# Reshaping a nanobody's interface with a DUF1330 protein

The target was a bacterial DUF1330 domain-containing protein.

Target sequence: MATPSTENGLTLTVMLWAVPGLEQELSAYEDAVLALLPRYGGRVAERVRRREPDEEHPLEVQVIDLPDTDALEGFLVDPERTSMSSVRDRCVARTQMFEVVRPVPGGPGPSR

Starting nanobody, numbered sequentially along the chain: EVQLVESGGGLVQAGGSLRLSCVASGITSNSVLMAWYRQPPGNERDWVATILNDYANYADSVKGRFTVSRDNAKNTLYLQMNSLEPEDTATYYCWDPIRRIWGQGTLVTVSS

In silico complex, binder last:
């Protein structure tokens, strides 16, 4: 079989750069927005925060699973999410988001 | 247990002012991100304002007339409402989008 299998259909990586000095605010904003994902069948698969923040690197990197692009569209226009757009722009300097896949491991069982 | 308690509602004539308060009951500090919503009689709950620390953004219908502020020492969020209009008649709620907690609401009635 040549077709790859993805259970949720859409996996995204999101990278967020903070406005300097507003790193805590970015993370609080993300706490509120990511809580909306279950409305659309979504979840946060991974969320990490840079240990020593700086301007060059993203403060947060997230991996998000959604069922499809309709779910993503619904999330992006969620009225609670859009009510926070201006405060997002206050604390988030840059965002990058792109679709990813999880590579299939070629080896035997889990590492030790 | 954390509860949000609004106060300061009442009857006011058009052109008047009111200041609403939202106090978290217990020891818990208010989240850095908070919001105000309102529900006009017979209608759905509408977004009014969102505040991130001391930075606030407002719905178009209230810009220039309403101001959100906070007093962290008192664990209190405020909504100053000036130049009130009959269309501002609603039950006003504070909302914690991180904890996902609504207050009980406080009624504001603006008479002609």
């Amino acid at each position: 079989m040549a077709t790859p299998s993805t259970e949720n259909g859409l996996t995204l990586t999101v990278m967020l750069w903070a406005v300097p000095g507003l790193e805590q605010e970015l993370s609080a904003y993300e706490d509120a927005v990511l809580a909306l994902l279950p409305r659309y069948g979504g979840r946060v698969a991974e969320r990490v925060r840079r240990r020593e923040p700086d301007e060059e690197h993203p403060l947060e990197v997230q991996v998000i699973d959604l069922p499809d692009t309709d779910a993503l569209e619904g999330f992006l226009v969620d009225p609670e999410r859009t009510s926070m757009s201006s405060v997002r722009d206050r604390c988030v300097a840059r965002t990058q988001m792109f679709e990813v896949v999880r590579p299939v491991p070629g080896g035997p069982g889990p590492s030790r | 247990e954390v509860q949000l308690v609004e106060s300061g509602g009442g009857l006011v004539q058009a052109g008047g002012s009111l200041r609403l308060s939202c106090v978290a009951s217990g020891i818990t500090s208010n989240s850095v991100l908070m919001a105000w919503y309102r529900q006009p009689p017979g209608n759905e709950r509408d977004w009014v304002a969102t505040i991130l620390n001391d930075y606030a953004n407002y719905a178009d219908s209230v810009k220039g007339r309403f101001t959100v502020s906070r007093d962290n020492a008192k664990n209190t969020l405020y909504l100053q409402m000036n130049s009130l209009e009959p269309e501002d008649t609603a039950t006003y709620y504070c909302w914690d989008p991180i904890r996902r907690i609504w207050g009980q609401g406080t009624l504001v009635t603006v008479s002609s």

Every structure and binding outcome here came from prediction, and none was measured.

## CDR2 and its neighbors

The first step, N57D + R99A, was predicted to strengthen binding greatly. In the binder's CDR2, Asp57 kept the hydrogen bond and packing that Asn57 had made with target Ser86. Position 99 in CDR3 had no steady target contact as either arginine or alanine, while binder Val32 gained a contact with target Ala28. Both substitutions made the nanobody more negative, but the contacts did little to explain so large a gain. The pair was carried forward as the incumbent.

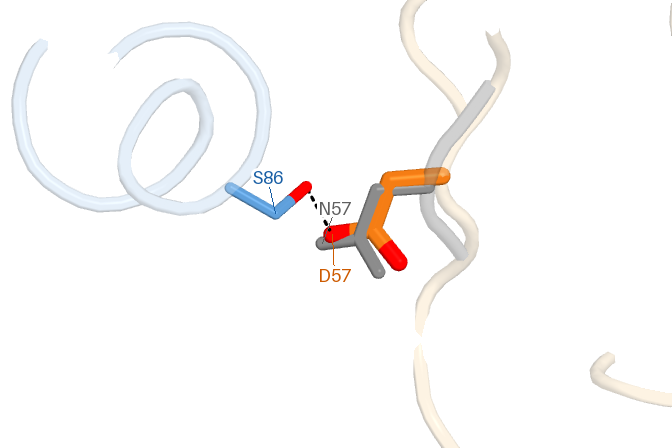
N57D beside target Ser86, with the old side chain gray, the new one orange and target residues blue. Here and below, any dashes link polar atoms that lie close in one sampled model; the description keeps to bonds found in a majority of the models.

L33F + D57A was computed to be strongly unfavorable. The incumbent's Leu33, in CDR1, had rested on target Val87, and its Asp57 had bonded to target Ser86. The variant could not be placed reliably on the target. The added bulk of phenylalanine or alanine's inability to form that bond could have been responsible.

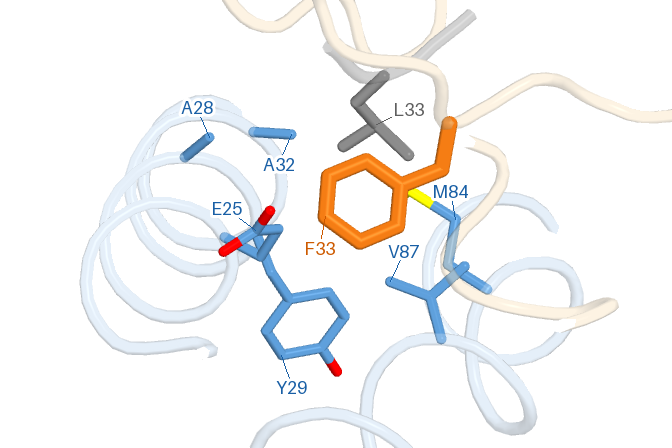
L33F near target Ala28, Met84 and Val87.

Next, L33F + Y55G was expected to reduce affinity sharply, and again no credible complex emerged. Binder Tyr55 had hydrogen-bonded to target Ser86 and lain against Ser86, Val87 and Arg90. Glycine offered nothing to cover that stretch of helix, although Phe33 confounded the comparison.

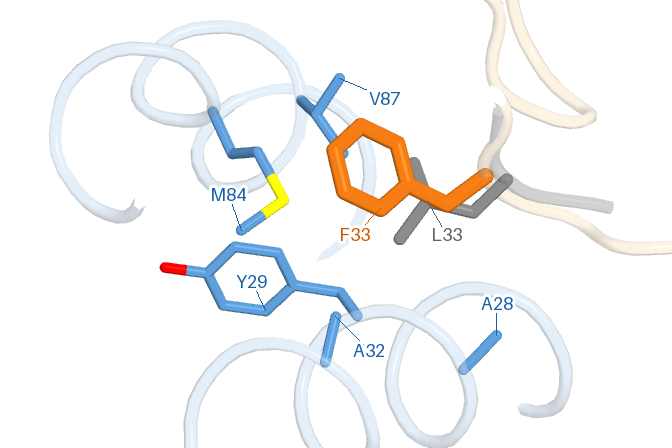
L33F laid onto the incumbent's pose, near target Ala32, Met84 and Val87.

D57T + P97R was predicted to be highly deleterious, leaving the binding mode uncertain. Besides changing the partner of target Ser86, it replaced binder Pro97, which had sat on target Ala32. A long, charged arginine plausibly made a poor substitute for a compact ring that also restrained CDR3.

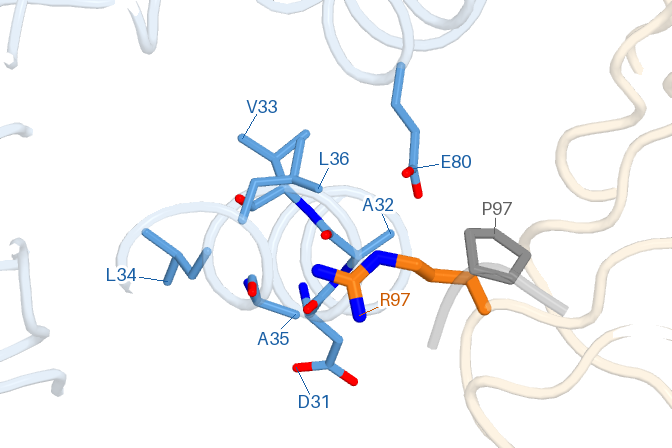
P97R laid onto the incumbent's pose, near target Asp31, Ala32 and Glu80.

With T50Y + I98L, binding was predicted to weaken greatly. Binder Thr50 had touched target Val87, and binder Ile98 had covered target Ala28, Asp31 and Ala32. No dependable pose remained to show whether the much larger tyrosine or the differently branched leucine mattered more.

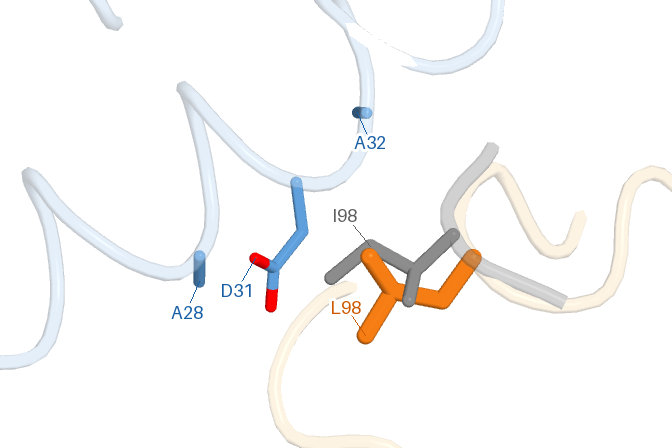
I98L beside target Ala28, Asp31 and Ala32.

## CDR3 and the surrounding loops

L33W + R100N was computed to be very unfavorable and gave no convincing complex. Binder Arg100 had formed a salt bridge with target Glu80, despite lying near the like-charged target Arg39. Neutral asparagine could not supply that charge pairing, and tryptophan may have crowded the space beside target Val87.

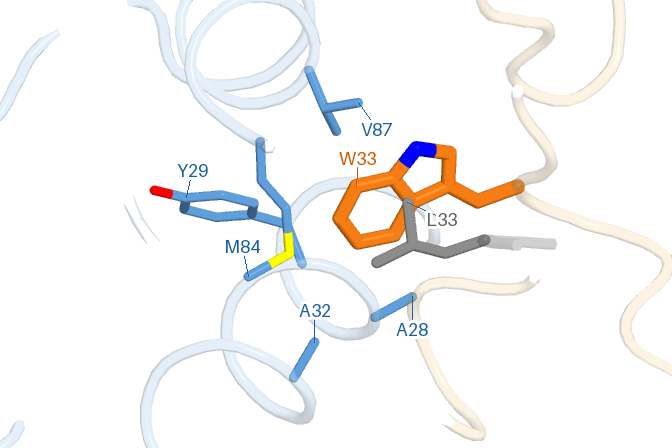
L33W near target Ala28, Met84 and Val87.

A large drop in affinity was expected from D57N + W95N, which also left the pose unresolved. Binder Trp95 had both packed against target Glu80 and hydrogen-bonded to it. Since Asn57 had bonded to target Ser86 in the starting design, losing the broad indole ring was the likelier disruption, though it was not tested alone.

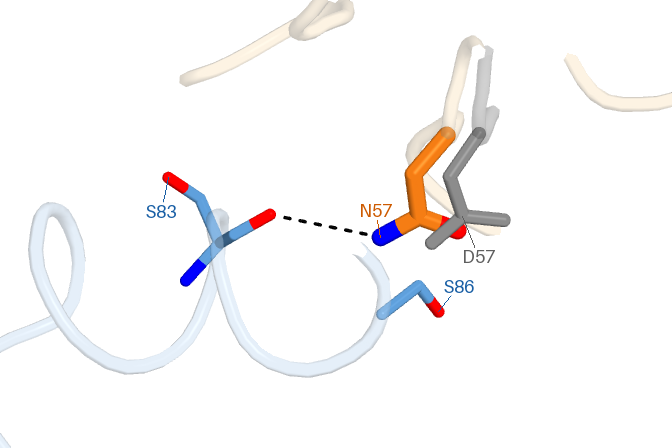
D57N beside target Ser83 and Ser86.

I98V + R100F was predicted to weaken binding substantially. The binder's shorter Val98 kept target Ala28 and Asp31 but no longer reached Ala32. Its Phe100 settled against target Ala35 and Leu36, giving up the Glu80 salt bridge. Binder Trp95 also lost its hydrogen bond to that glutamate, and binder Thr50 and Leu52 slipped off target Val87 and Cys91, respectively. New hydrophobic packing, even with the repulsion from target Arg39 removed, apparently could not offset these losses.

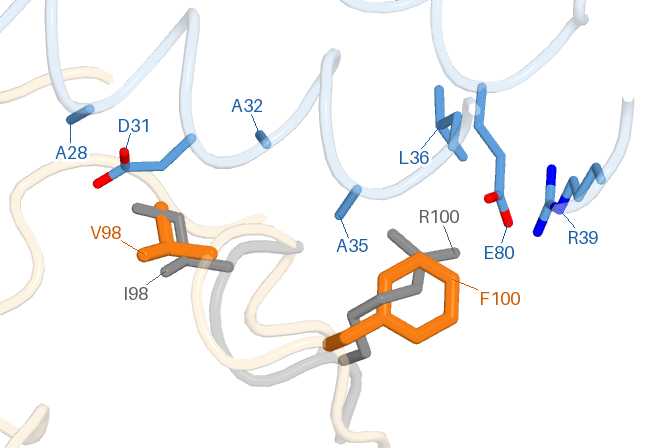
I98V + R100F with target Ala28, Asp31, Ala32, Ala35, Leu36 and Glu80.

The step to Y55E + R100G was computed to be strongly unfavorable. It removed both the aromatic ring over target Val87 and the positive charge beside target Glu80. Glutamate might in principle have paired with target Arg90, but no trustworthy pose supported that idea.

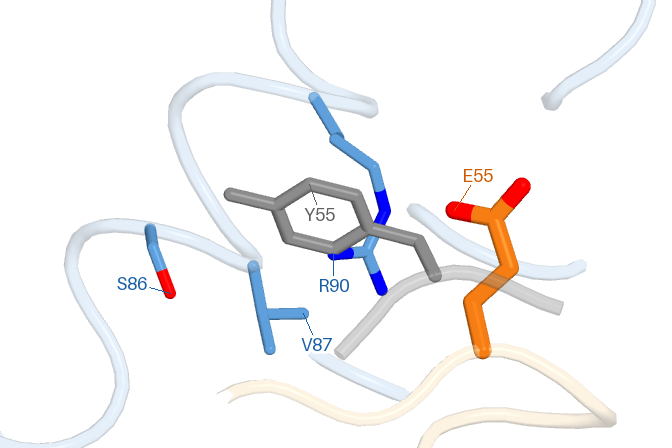
Y55E beside target Ser86, Val87 and Arg90.

## CDR2 along the target helices

L52I + I98S was predicted to be severely deleterious, with no well-defined docking. Binder Leu52 had spanned two helices, touching target Glu25, Val87 and Cys91. Isoleucine branches closer to the backbone and may have fitted there less well, while a small, polar serine at binder position 98 probably left the target's alanines poorly covered.

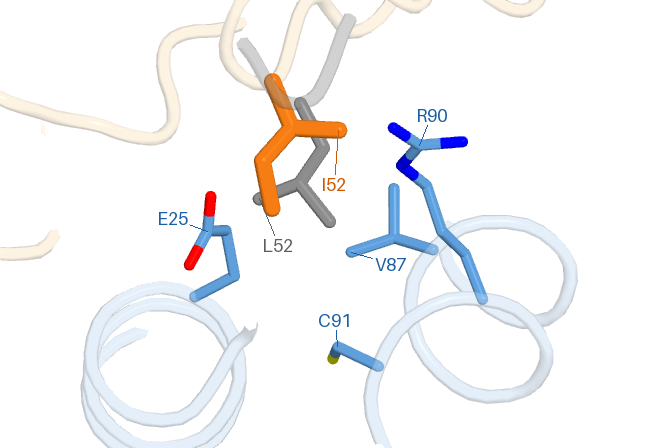
L52I among target Glu25, Val87, Arg90 and Cys91.

Y55H + D57T was expected to reduce affinity considerably. Binder His55 retained only target Arg90, and binder Thr57 still touched target Ser86, but neither hydrogen-bonded to the serine. Binder Leu52 also lost target Cys91. Together, the smaller ring and the threonine seemed to loosen CDR2's hold on this helix.

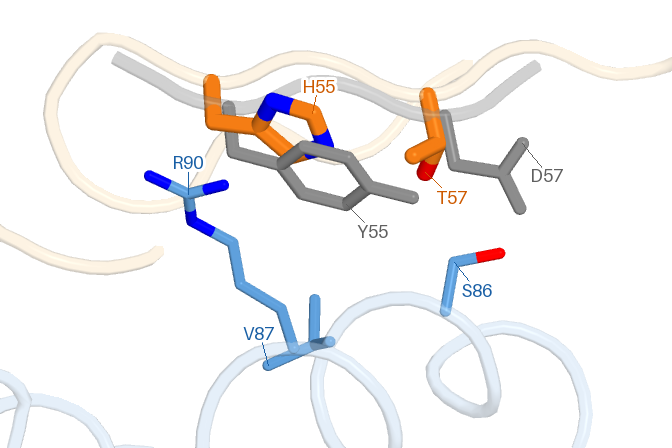
Y55H + D57T beside target Ser86, Val87 and Arg90.

For L33F + D57N, the prediction was much weaker binding and an undetermined pose. Asparagine at binder position 57 had been compatible with docking at the start, so suspicion fell on Phe33. Every aromatic tried at binder position 33 had accompanied a lost pose, suggesting limited room near target Val87, although each came with another substitution.

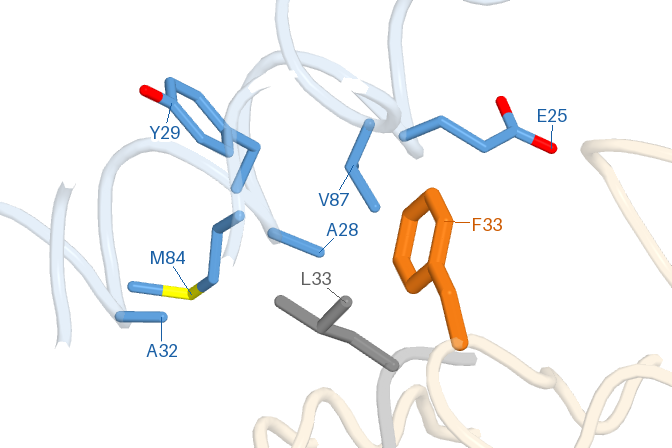
L33F near target Tyr29, Met84 and Val87.

T50Q + D57Y was computed to be highly unfavorable. It put larger side chains where the binder's Thr50 and Asp57 had met target Val87 and Ser86. Crowding against the helix was a reasonable guess, but the model found no reliable arrangement to confirm it.

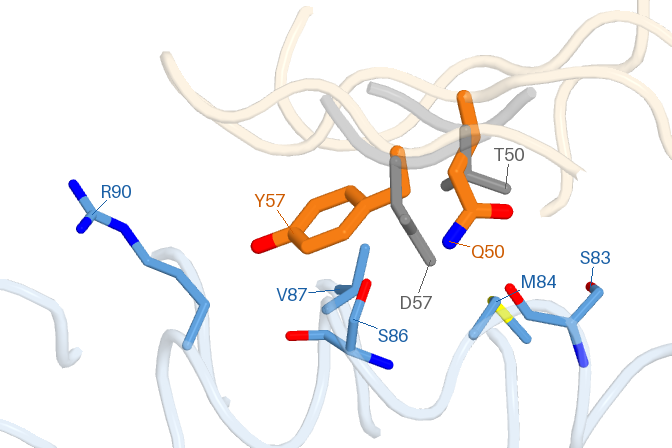
T50Q + D57Y laid onto the incumbent's pose, near target Ser83, Ser86 and Val87.

L52R + I98E was predicted to weaken binding drastically. The nanobody moved to a different pose, in which its Arg52 touched target Pro67 and formed a salt bridge with target Asp68, while its Glu98 had no lasting contact. Charging two hydrophobic positions probably made the original site inhospitable, and the new salt bridge did not compensate.

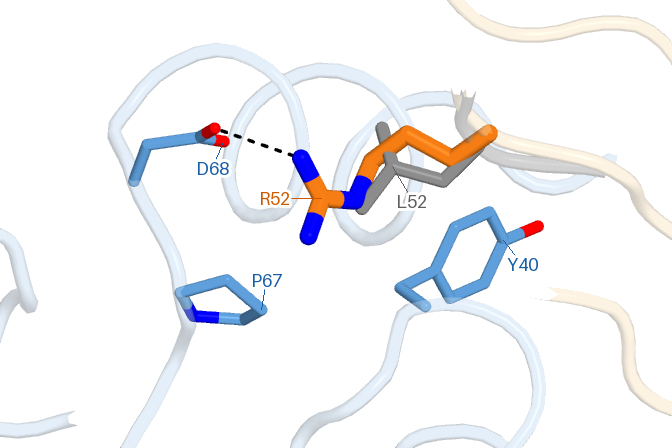
L52R near target Tyr40, Pro67 and Asp68, with the old binder laid onto the new pose.

## CDR1 and the flanks of the interface

T28S + V32I was expected to enhance affinity. Binder position 28 made no steady contact before or after. Binder Val32 had reached only target Ala28, whereas Ile32, one carbon larger, also packed against Gln24 and Glu25. That wider coverage was the likeliest source of the gain, even though binder Leu33 lost target Val87. This variant became the incumbent.

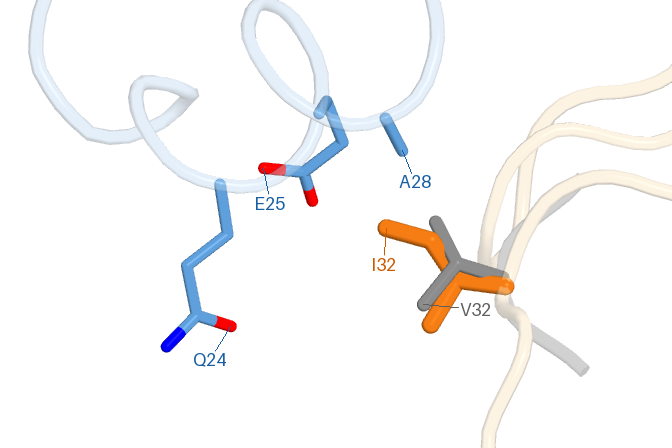
V32I against target Gln24, Glu25 and Ala28.

I32P + Y55F was predicted to be roughly neutral. Binder Pro32 only grazed target Ala28. Binder Phe55 kept the packing on target Ser86, Val87 and Arg90 but lacked the hydroxyl to bond with the serine. Meanwhile, binder Asp57 regained a hydrogen bond to Ser86 that the incumbent lacked, and binder Leu33 returned to Val87. These shifts may have balanced out, and the incumbent stayed.

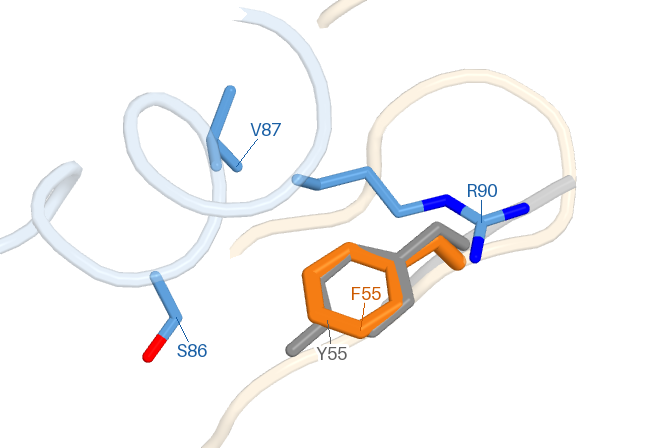
Y55F beside target Ser86, Val87 and Arg90.

T50S + L52M was computed to be markedly unfavorable. Binder Thr50 had by now only brushed target Ser83, Met84 and Val87, and Ser50 brushed just Ser83. Binder Met52 kept leucine's partners and added target Arg90, but binder Tyr55 lost its Ser86 hydrogen bond and its Val87 contact. Although binder Leu33 and Asp57 recovered their links to Val87 and Ser86, the longer methionine may have unsettled the tyrosine.

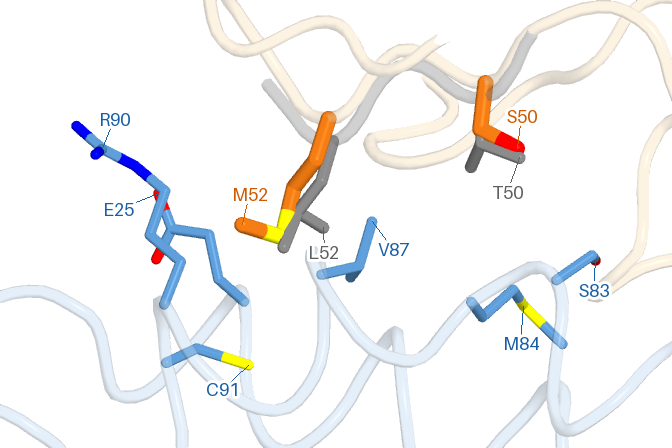
T50S + L52M near target Glu25, Ser83, Val87, Arg90 and Cys91.

Y55F + R100D was expected to reduce affinity steeply. Binder Phe55 again preserved the ring's packing, but binder Asp100 lost arginine's salt bridge to target Glu80 and its contact with Ala35. Binder Trp95 lost its Glu80 hydrogen bond too. New contacts from binder Tyr37 to target Glu80 and Ser83, and from binder Asp57 to Ser86, did not make up for this. Because Phe55 had been tolerated alongside Pro32, the charge reversal was the probable cause.

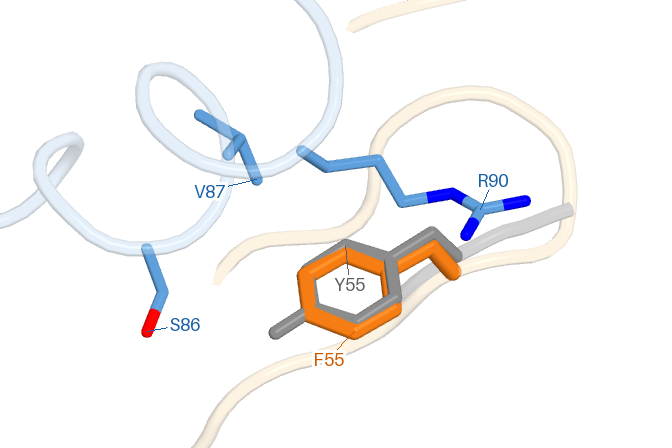
Y55F over target Ser86, Val87 and Arg90.

Y55D + R100E was predicted to be strongly deleterious and yielded no credible pose. Acids replaced both the binder's aromatic ring and its partner for target Glu80. Any attraction to target Arg90 or Arg39 was apparently insufficient.

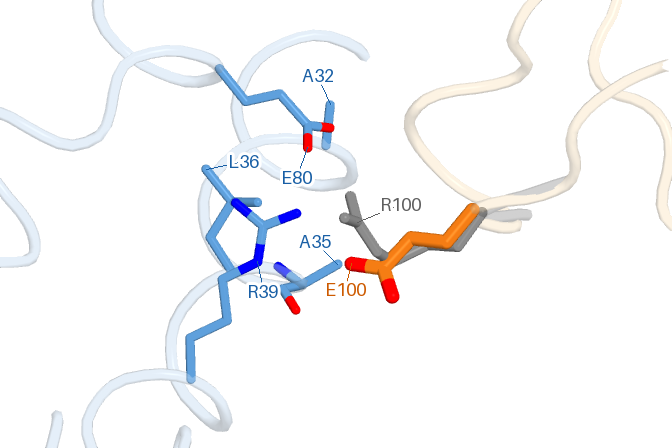
R100E laid onto the incumbent's pose, near target Ala35, Arg39 and Glu80.

## What the target wants

The best design carried T28S + V32I + N57D + R99A. It had a confidently modelled interface and was predicted to bind far more strongly than the starting nanobody.

Its sequence: EVQLVESGGGLVQAGGSLRLSCVASGISSNSILMAWYRQPPGNERDWVATILNDYADYADSVKGRFTVSRDNAKNTLYLQMNSLEPEDTATYYCWDPIARIWGQGTLVTVSS

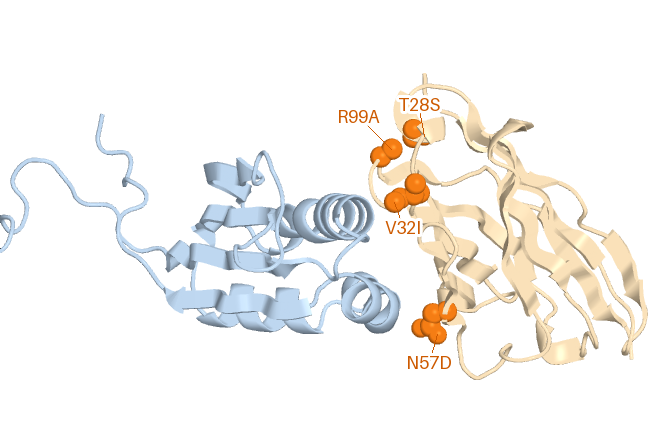
The final complex, with the target pale blue, the binder pale orange and the changed side chains as orange spheres.

Because substitutions came in pairs, the lessons about single positions remained inferences. The predictions favored hydrophobic coverage of the target helix running from Gln24 past Ala32, supplied by binder Ile32, Pro97 and Ile98, with binder Asn53 hydrogen-bonding to target Glu25. Binder Leu52 bridged across to target Val87 and Cys91, and framework Trp47 rested on target Ser83.

Over target Ser86, Val87 and Arg90, the predictions favored a six-membered aromatic ring at binder position 55, whose hydroxyl appeared dispensable, and aspartate beside it at 57. At target Glu80, they favored binder Trp95 together with a positive Arg100; every variant replacing either was computed to be far worse. They argued against aromatics at binder position 33, bulk at 50, changes to Leu52 or Ile98, and trading the Glu80 salt bridge for hydrophobic contact or an acid near target Arg39.